# Minibinder substitutions against a four helix bundle protein

The target is the four helix bundle protein from Candidatus Peregrinibacteria.

Target sequence: MAFASFEDIEAWKEARSLMRLVRKFTKRAVAKKDWAWADQISRATVSIMANIAEGNDATTNPEFIMFLGYAKRSAAEVRSLLYPGLDDGYVLEKEFEEASAMTKKIGAQLAKLMRYLHEHTKPNRIGTSKPATPLPSYQATNISCN

Starting binder: MNYSPKNQRLYDLAVHISFFILMVGEDPSELRDMMAVYFRSQGFEGSAEDVEALLAEAEAEARRRFAEWRRRFGQ

Structure prediction before any mutation:
Amino acid sequence: MAFASFEDIEAWKEARSLMRLVRKFTKRAVAKKDWAWADQISRATVSIMANIAEGNDATTNPEFIMFLGYAKRSAAEVRSLLYPGLDDGYVLEKEFEEASAMTKKIGAQLAKLMRYLHEHTKPNRIGTSKPATPLPSYQATNISCN
Amino acid sequence: MNYSPKNQRLYDLAVHISFFILMVGEDPSELRDMMAVYFRSQGFEGSAEDVEALLAEAEAEARRRFAEWRRRFGQ
């Protein structure tokens, strides 16, 4: 199975919400000329979504699991970066608690999906194990395969 | 538009990310500045204006695909 519909959507909701919150932090950091921190946390946050998307386009379940692992590590990196953000005043205490909880939830949702894929793996992602309302094939949108 | 092989891969990824943002009812253009930072870190080939143009085109393509998907399979 290439894509678990419900849990994947929840991780995207959390990652997208996290991105909006991180944008607020990066604007504060940029205003104080901390470009390095702003770039680091921006890259880590977008990397969550990018790795989920690349995993969704993977041709095997082990490859999908690998990309989900990268997304999970990116979520942990965001959480780590929140500490210096709090120390330097870019992240307020309530915002730290909110963003940290979001990163933990993303990590947990990805871990569940990885366990599901590992335990219920078919060797081939090319199949019909899609939700009743199927998502468009990403292969159709990725016409210049690597 | 003719992208290099690397920029074509980044464009395809941007279309995919934008499509998922649309699926959760959000506007991908609101996150374009963070996407640009990420794509530059991934070896995007071109100017700041070039990455902005690539992302805008990817968002437009994602919107076209999202509308078609909804017409064929959505409610």
């Amino acid at each position: 199975m290439a894509f678990a519909s419900f849990e994947d959507i929840e991780a995207w909701k959390e990652a997208r919400s996290l991105m909006r919150l991180v944008r607020k932090f990066t604007k504060r950091a940029v205003a104080k000329k901390d470009w390095a921190w702003a770039d680091q946390i921006s890259r880590a946050t977008v990397s969550i979504m990018a790795n989920i998307a690349e995993g969704n386009d993977a041709t095997t379940n082990p490859e999908f699991i690998m990309f989900l692992g990268y997304a999970k590590r990116s979520a942990a990196e965001v959480r780590s970066l929140l500490y210096p953000g709090l120390d330097d005043g870019y992240v307020l205490e309530k915002e730290f608690e909110e963003a940290s909880a979001m990163t933990k939830k993303i990590g947990a949702q990805l871990a569940k999906l990885m366990r599901y894929l590992h335990e219920h793996t078919k060797p081939n992602r090319i199949g019909t194990s899609k939700p009743a309302t199927p998502l468009p094939s990403y292969q159709a949108t990725n016409i210049s395969c690597n | 538009m003719n992208y290099s092989p690397k920029n074509q891969r980044l464009y395809d990824l941007a279309v995919h990310i934008s499509f998922f943002i649309l699926m959760v009812g959000e506007d991908p253009s609101e996150l374009r500045d963070m996407m640009a930072v990420y794509f530059r870190s991934q070896g995007f080939e071109g100017s700041a204006e070039d990455v902005e143009a690539l992302l805008a085109e990817a968002e437009a393509e994602a919107r076209r695909r999202f509308a078609e998907w909804r017409r064929r399979f959505g409610q």

All structures and changes in binding described here are computed predictions, not measurements.

## R9Q/R65Y

Binder Arg9, in helix 1, forms a salt bridge with target Glu54, while Arg65, in helix 3, has no steady partner. Is R9Q/R65Y a good or bad idea for binding?

Neither, really: predicted binding holds steady, and the starting design remains the running best. The salt bridge goes, the binder shifts, and its Tyr65 meets target Leu135, Pro136 and Tyr138. Gain and loss may cancel.

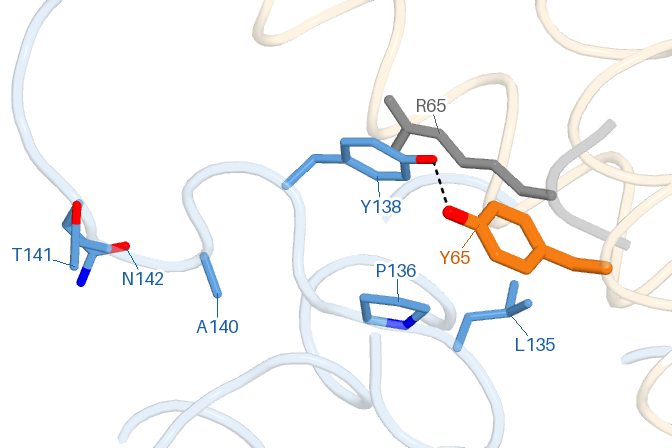
R65Y near target Leu135, Pro136 and Tyr138, with the old side chain gray, the new one orange and target residues blue. These views use one predicted model apiece and draw its polar contacts as dashes; only those that persist from model to model count as bonds in the text.

## H16R/E26S

Binder His16, in helix 1, hydrogen-bonds to target Ala53 and Asn56, and loop residue Glu26 pairs with target Arg16 and Arg20. Does H16R/E26S weaken or strengthen the association?

It strengthens the predicted association, becoming the running best. Binder Arg16 forms salt bridges with target Glu54 and Asp57, while Ser26 hydrogen-bonds to target Arg16. Matching the acidic patch plausibly helps, though neither substitution is tested alone.

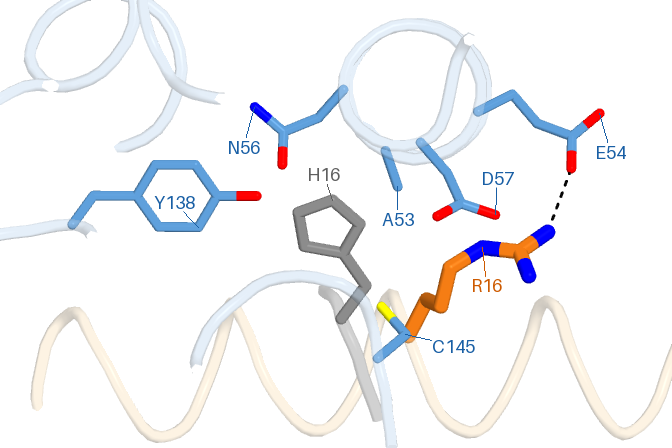
H16R beside target Ala53, Glu54, Asn56 and Asp57.

## L13F/F20T

In binder helix 1, Leu13 rests against target Ala50 and Glu54, and Phe20 against target Phe3, Trp12, Ala53 and Asn56. Does L13F/F20T favor or disfavor binding?

It strongly disfavors predicted binding and is dropped. No reliable bound arrangement emerges. Phenylalanine may crowd position 13, and threonine may be too small to replace an aromatic ring.

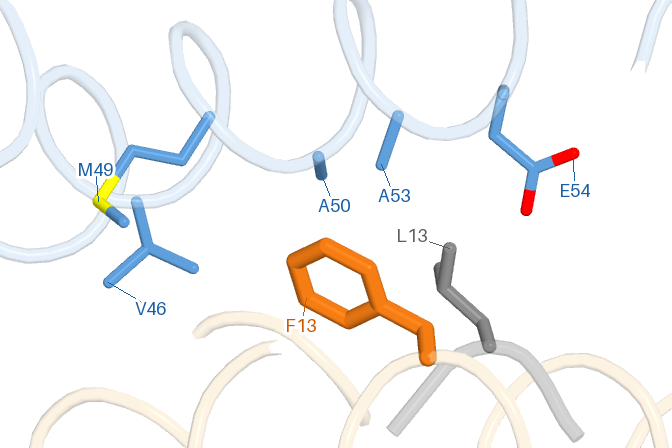
L13F with target Ala50, Ala53 and Glu54.

## S26K

Ser26, in the binder's loop, hydrogen-bonds to target Arg16. Is S26K a good idea or a bad one?

A bad one: predicted binding drops sharply, so serine stays. The mutant cannot be placed with confidence. Target Arg16 and Arg20 probably repel lysine, whereas both serine and glutamate can accept their hydrogen bonds.

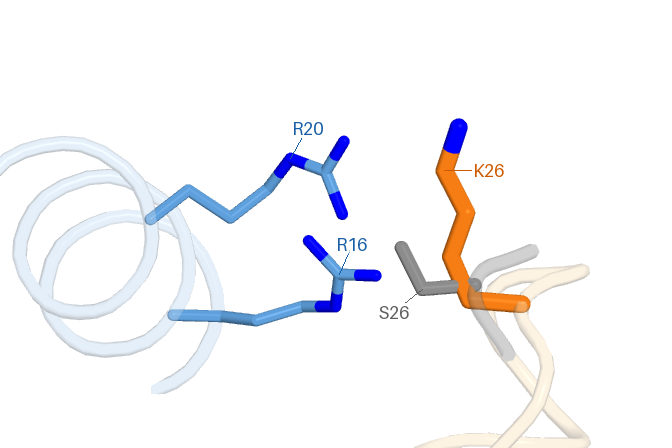
S26K beside target Arg16 and Arg20.

## F20Q/D33T

Binder Phe20 sits against the target's aromatic Phe3 and Trp12, and Asp33, in helix 2, pairs with target Arg23. Does F20Q/D33T loosen or tighten the association?

It is predicted to loosen it and is not kept. Binder Gln20 still reaches both rings and hydrogen-bonds to target Trp12, but leaves target Ala53 and Asn56. Binder Thr33 has no steady contact. Either loss could contribute.

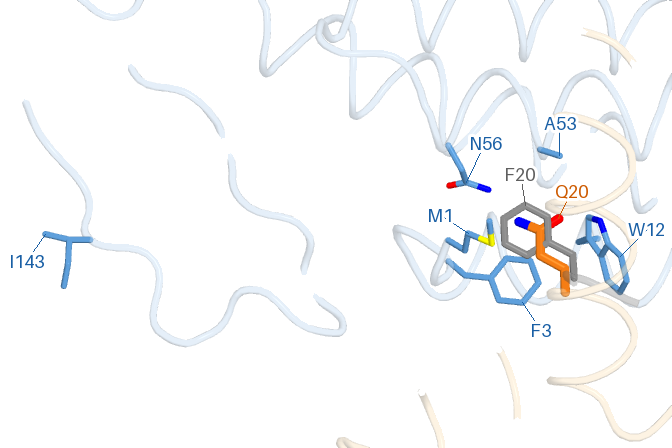
F20Q among target Phe3, Trp12, Ala53 and Asn56.

## Y38F/R65I

Tyr38, in binder helix 2, lies across target Arg43, Val46, Ser47 and Ala50, while binder Arg65 has no lasting contact. Is binding favored or disfavored by Y38F/R65I?

Modelled binding is disfavored, and the running best stands. Binder Phe38 keeps the same neighbors and Ile65 gains none, so the contacts do not explain the decline. The missing hydroxyl may matter, but its effect is not isolated.

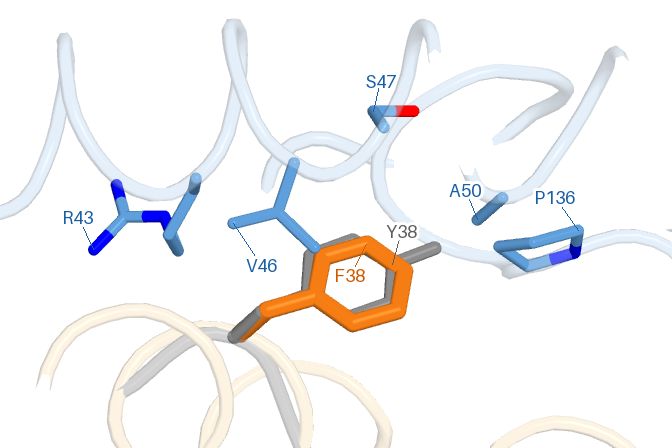
Y38F near target Arg43, Val46, Ser47 and Ala50, with the old binder laid onto the new pose.

## Y38H

Binder Tyr38 covers the target helix from Arg43 to Ala50. Would Y38H be a good or bad move?

A bad move: computed binding falls steeply, and tyrosine is retained. No dependable pose is found. The smaller, more polar histidine ring probably covers this surface poorly.

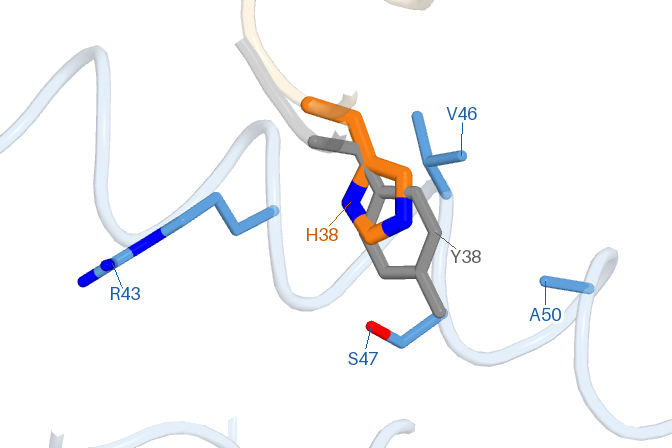
Y38H with target Arg43, Val46, Ser47 and Ala50.

## R16W/D33K

Binder Arg16 pairs with target Glu54 and Asp57, and binder Asp33 with target Arg23. Does R16W/D33K weaken or strengthen the association?

It greatly weakens the predicted association and is discarded. With the pose uncertain, the reason is an inference: tryptophan suits an acidic patch poorly, and lysine would face a like charge.

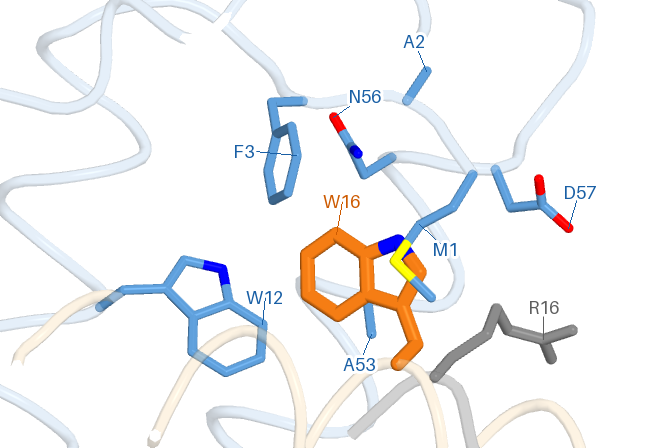
R16W near target Phe3, Trp12, Asn56 and Asp57.

## V24I/V37N

Val24, in binder helix 1, touches target Trp12 and Lys13, while Val37, in helix 2, touches target Asp39 and Ser42. Does V24I/V37N favor or disfavor binding?

It disfavors predicted binding, so both valines stay. Binder Ile24 meets target Trp12 and Arg16, Asn37 only grazes the target, and binder Ser26 loses its hydrogen bond as the pose moves. Added bulk or polarity may disturb the fit.

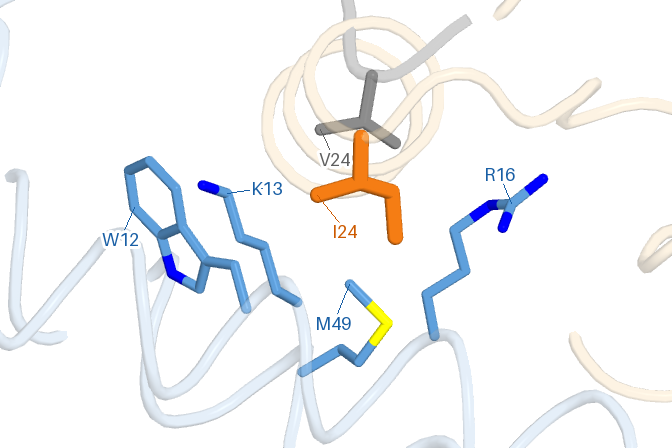
V24I beside target Trp12, Lys13 and Arg16.

## R16F/V37D

Binder Arg16 engages target Glu54 and Asp57, and binder Val37 leans on target Asp39 and Ser42. Is R16F/V37D a good or bad idea?

A bad idea: expected binding is far poorer, and the mutant is set aside. Its placement is unreliable. Phenylalanine cannot form salt bridges, and the new aspartate may be repelled by target Asp39.

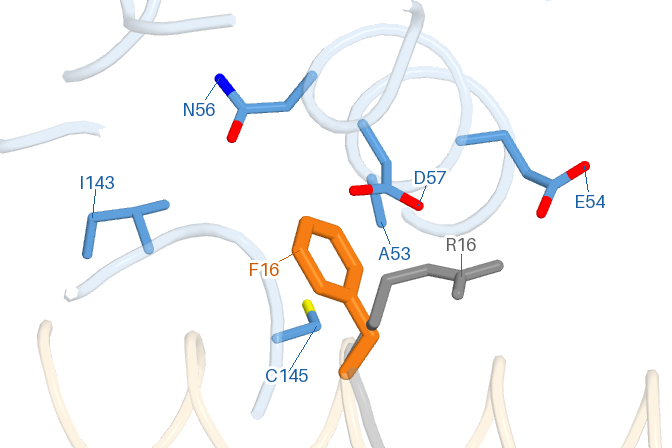
R16F laid onto the earlier design's pose, near target Glu54, Asn56 and Asp57.

## D33Y

Binder Asp33 forms a salt bridge with target Arg23. Does D33Y strengthen or weaken the association?

It does neither in the prediction, and aspartate stays. Binder Tyr33 hydrogen-bonds to target Asp39 instead, suggesting that the salt bridge is replaceable.

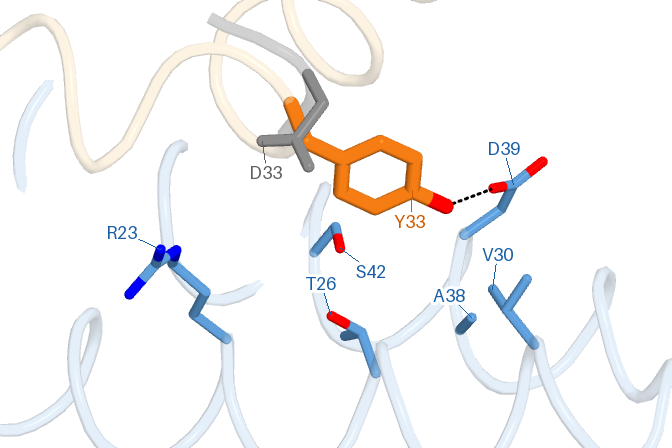
D33Y near target Arg23, Asp39 and Ser42.

## Q42K/F73Q

Neither Gln42, in binder helix 2, nor Phe73, in helix 3, touches the target steadily. Does Q42K/F73Q work for or against binding?

It works for predicted binding, and both substitutions join the running best. Neither new residue makes a steady contact, although binder Phe20 now reaches target Met1. The contacts offer no clear explanation, so the effect may be indirect.

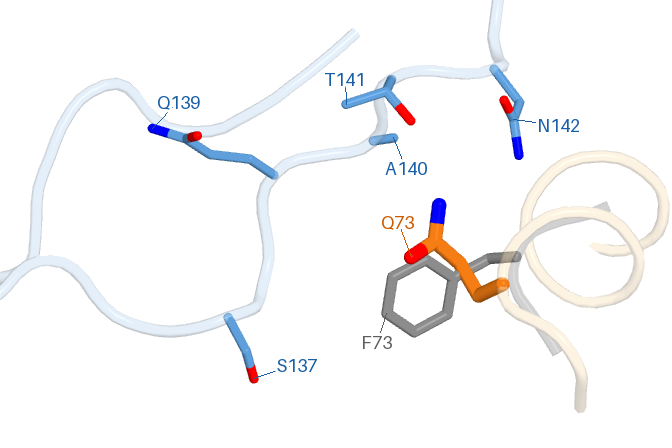
F73Q with target Ser137, Gln139 and Asn142.

## D33W/W69F

Binder Asp33 pairs with target Arg23, and Trp69, in helix 3, just brushes target Met1. Is D33W/W69F a good or bad move?

A bad move: modelled binding drops, leaving the running best unchanged. Binder Trp33 lies against target Thr26 and Val30. Binder Phe69 still brushes target Met1, but binder Arg16 loses touch with it. Since tyrosine is tolerated at position 33, the lost salt bridge alone seems an unlikely cause.

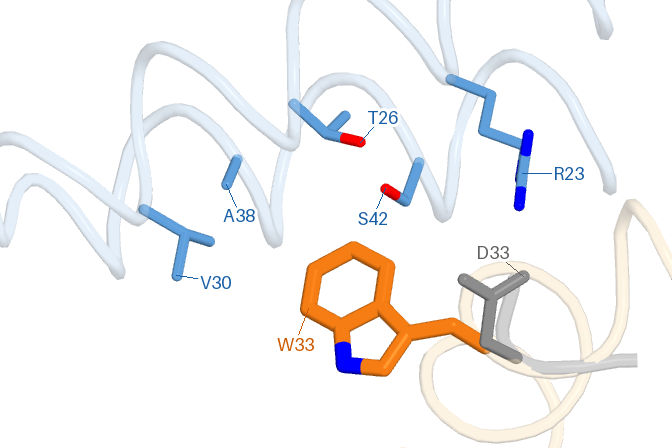
D33W beside target Arg23, Thr26 and Val30.

## E30Q

Glu30, in binder helix 2, forms salt bridges with target Arg16 and Arg20, plus a backbone hydrogen bond to target Arg23. Does E30Q weaken or strengthen the association?

It weakens the computed association severely and is rejected. The backbone bond survives, but both salt bridges vanish, and new packing by binder Ile21 and Val24 does not compensate. Glutamine is nearly the same shape, so charge is probably what counts.

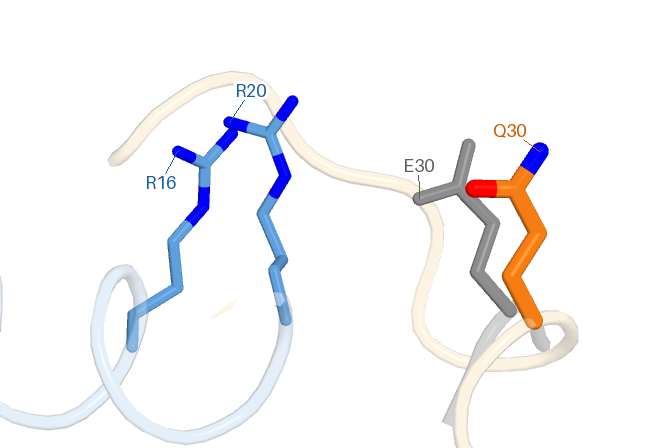
E30Q with target Arg16 and Arg20.

## I21M

Ile21, in binder helix 1, sits against target Trp12. Does I21M favor or disfavor binding?

It strongly favors predicted binding and becomes the running best. Binder Met21 touches both Trp12 and Arg16 of the target. Binder Val24 gains packing and a backbone hydrogen bond with that arginine, and Leu31 reaches target Met49, although binder Asp33 loses its salt bridge. The flexible, unbranched methionine may let the surfaces settle closer.

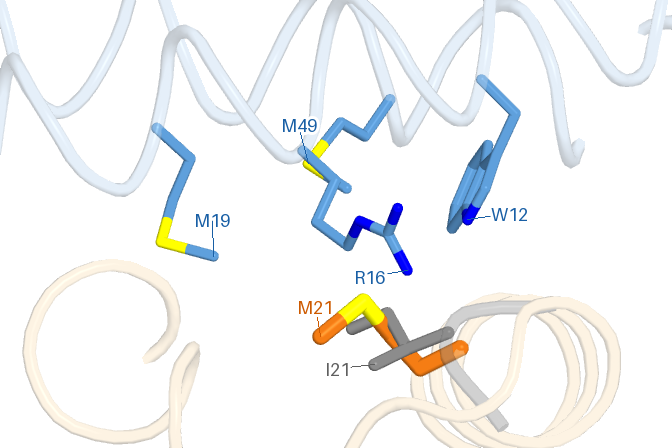
I21M among target Trp12, Arg16, Met19 and Met49.

## F20L/M34V

Binder Phe20 contacts target Ala2, Phe3, Trp12, Ala53 and Asn56. Met34, in binder helix 2, nestles among target Met19, Val22, Arg23, Ser42, Thr45 and Val46. Is F20L/M34V a good or bad idea?

A bad idea: predicted binding plunges, and neither substitution is kept. Binder Leu20 loses target Ala2 and Asn56, Val34 retains only target Met19 and Val46, and binder Val24 releases target Arg16. The smaller side chains probably leave gaps, though their separate effects are unknown.

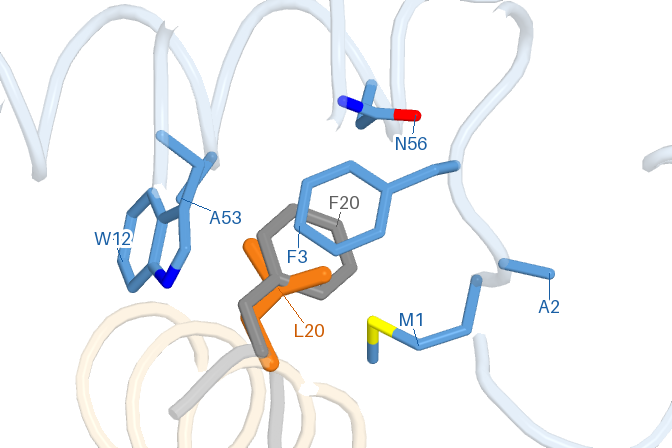
F20L among target Ala2, Phe3, Trp12, Ala53 and Asn56.

## H16R/I21M/E26S/Q42K/F73Q

The overall best design carries these five substitutions. It is predicted to bind far better than the start, with a confidently modelled interface.

Final binder: MNYSPKNQRLYDLAVRISFFMLMVGSDPSELRDMMAVYFRSKGFEGSAEDVEALLAEAEAEARRRFAEWRRRQGQ

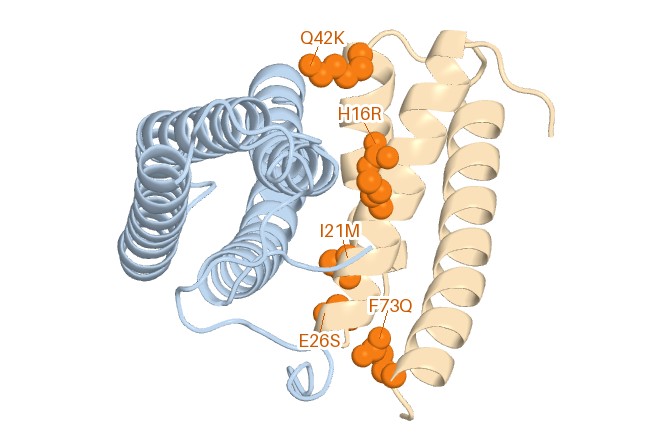
The final complex, with the target pale blue, the binder pale orange and the substituted side chains as orange spheres.

The predictions favor a well-filled hydrophobic center on binder helices 1 and 2: aromatic Phe20 against target Phe3 and Trp12, flexible Met21 against target Trp12 and Arg16, long Met34 between target Met19 and Val46, and Tyr38 along target Arg43 to Ala50. Binder Leu13, Ile17, Val24, Leu31 and Val37 complete the packing.

Around this center, they favor complementary polar groups: a positive residue at binder position 16 facing target Asp57, and a negative one at 30 and a hydrogen-bond acceptor at 26 near target Arg16 and Arg20. The salt bridge from binder Asp33 appears dispensable.

The clearest things to avoid in the binder are lysine at 26, loss of the charge at 30 and histidine at 38. Paired substitutions also argue, less directly, against smaller side chains at 20 and 34, large hydrophobic rings at 16 and polar residues at 37.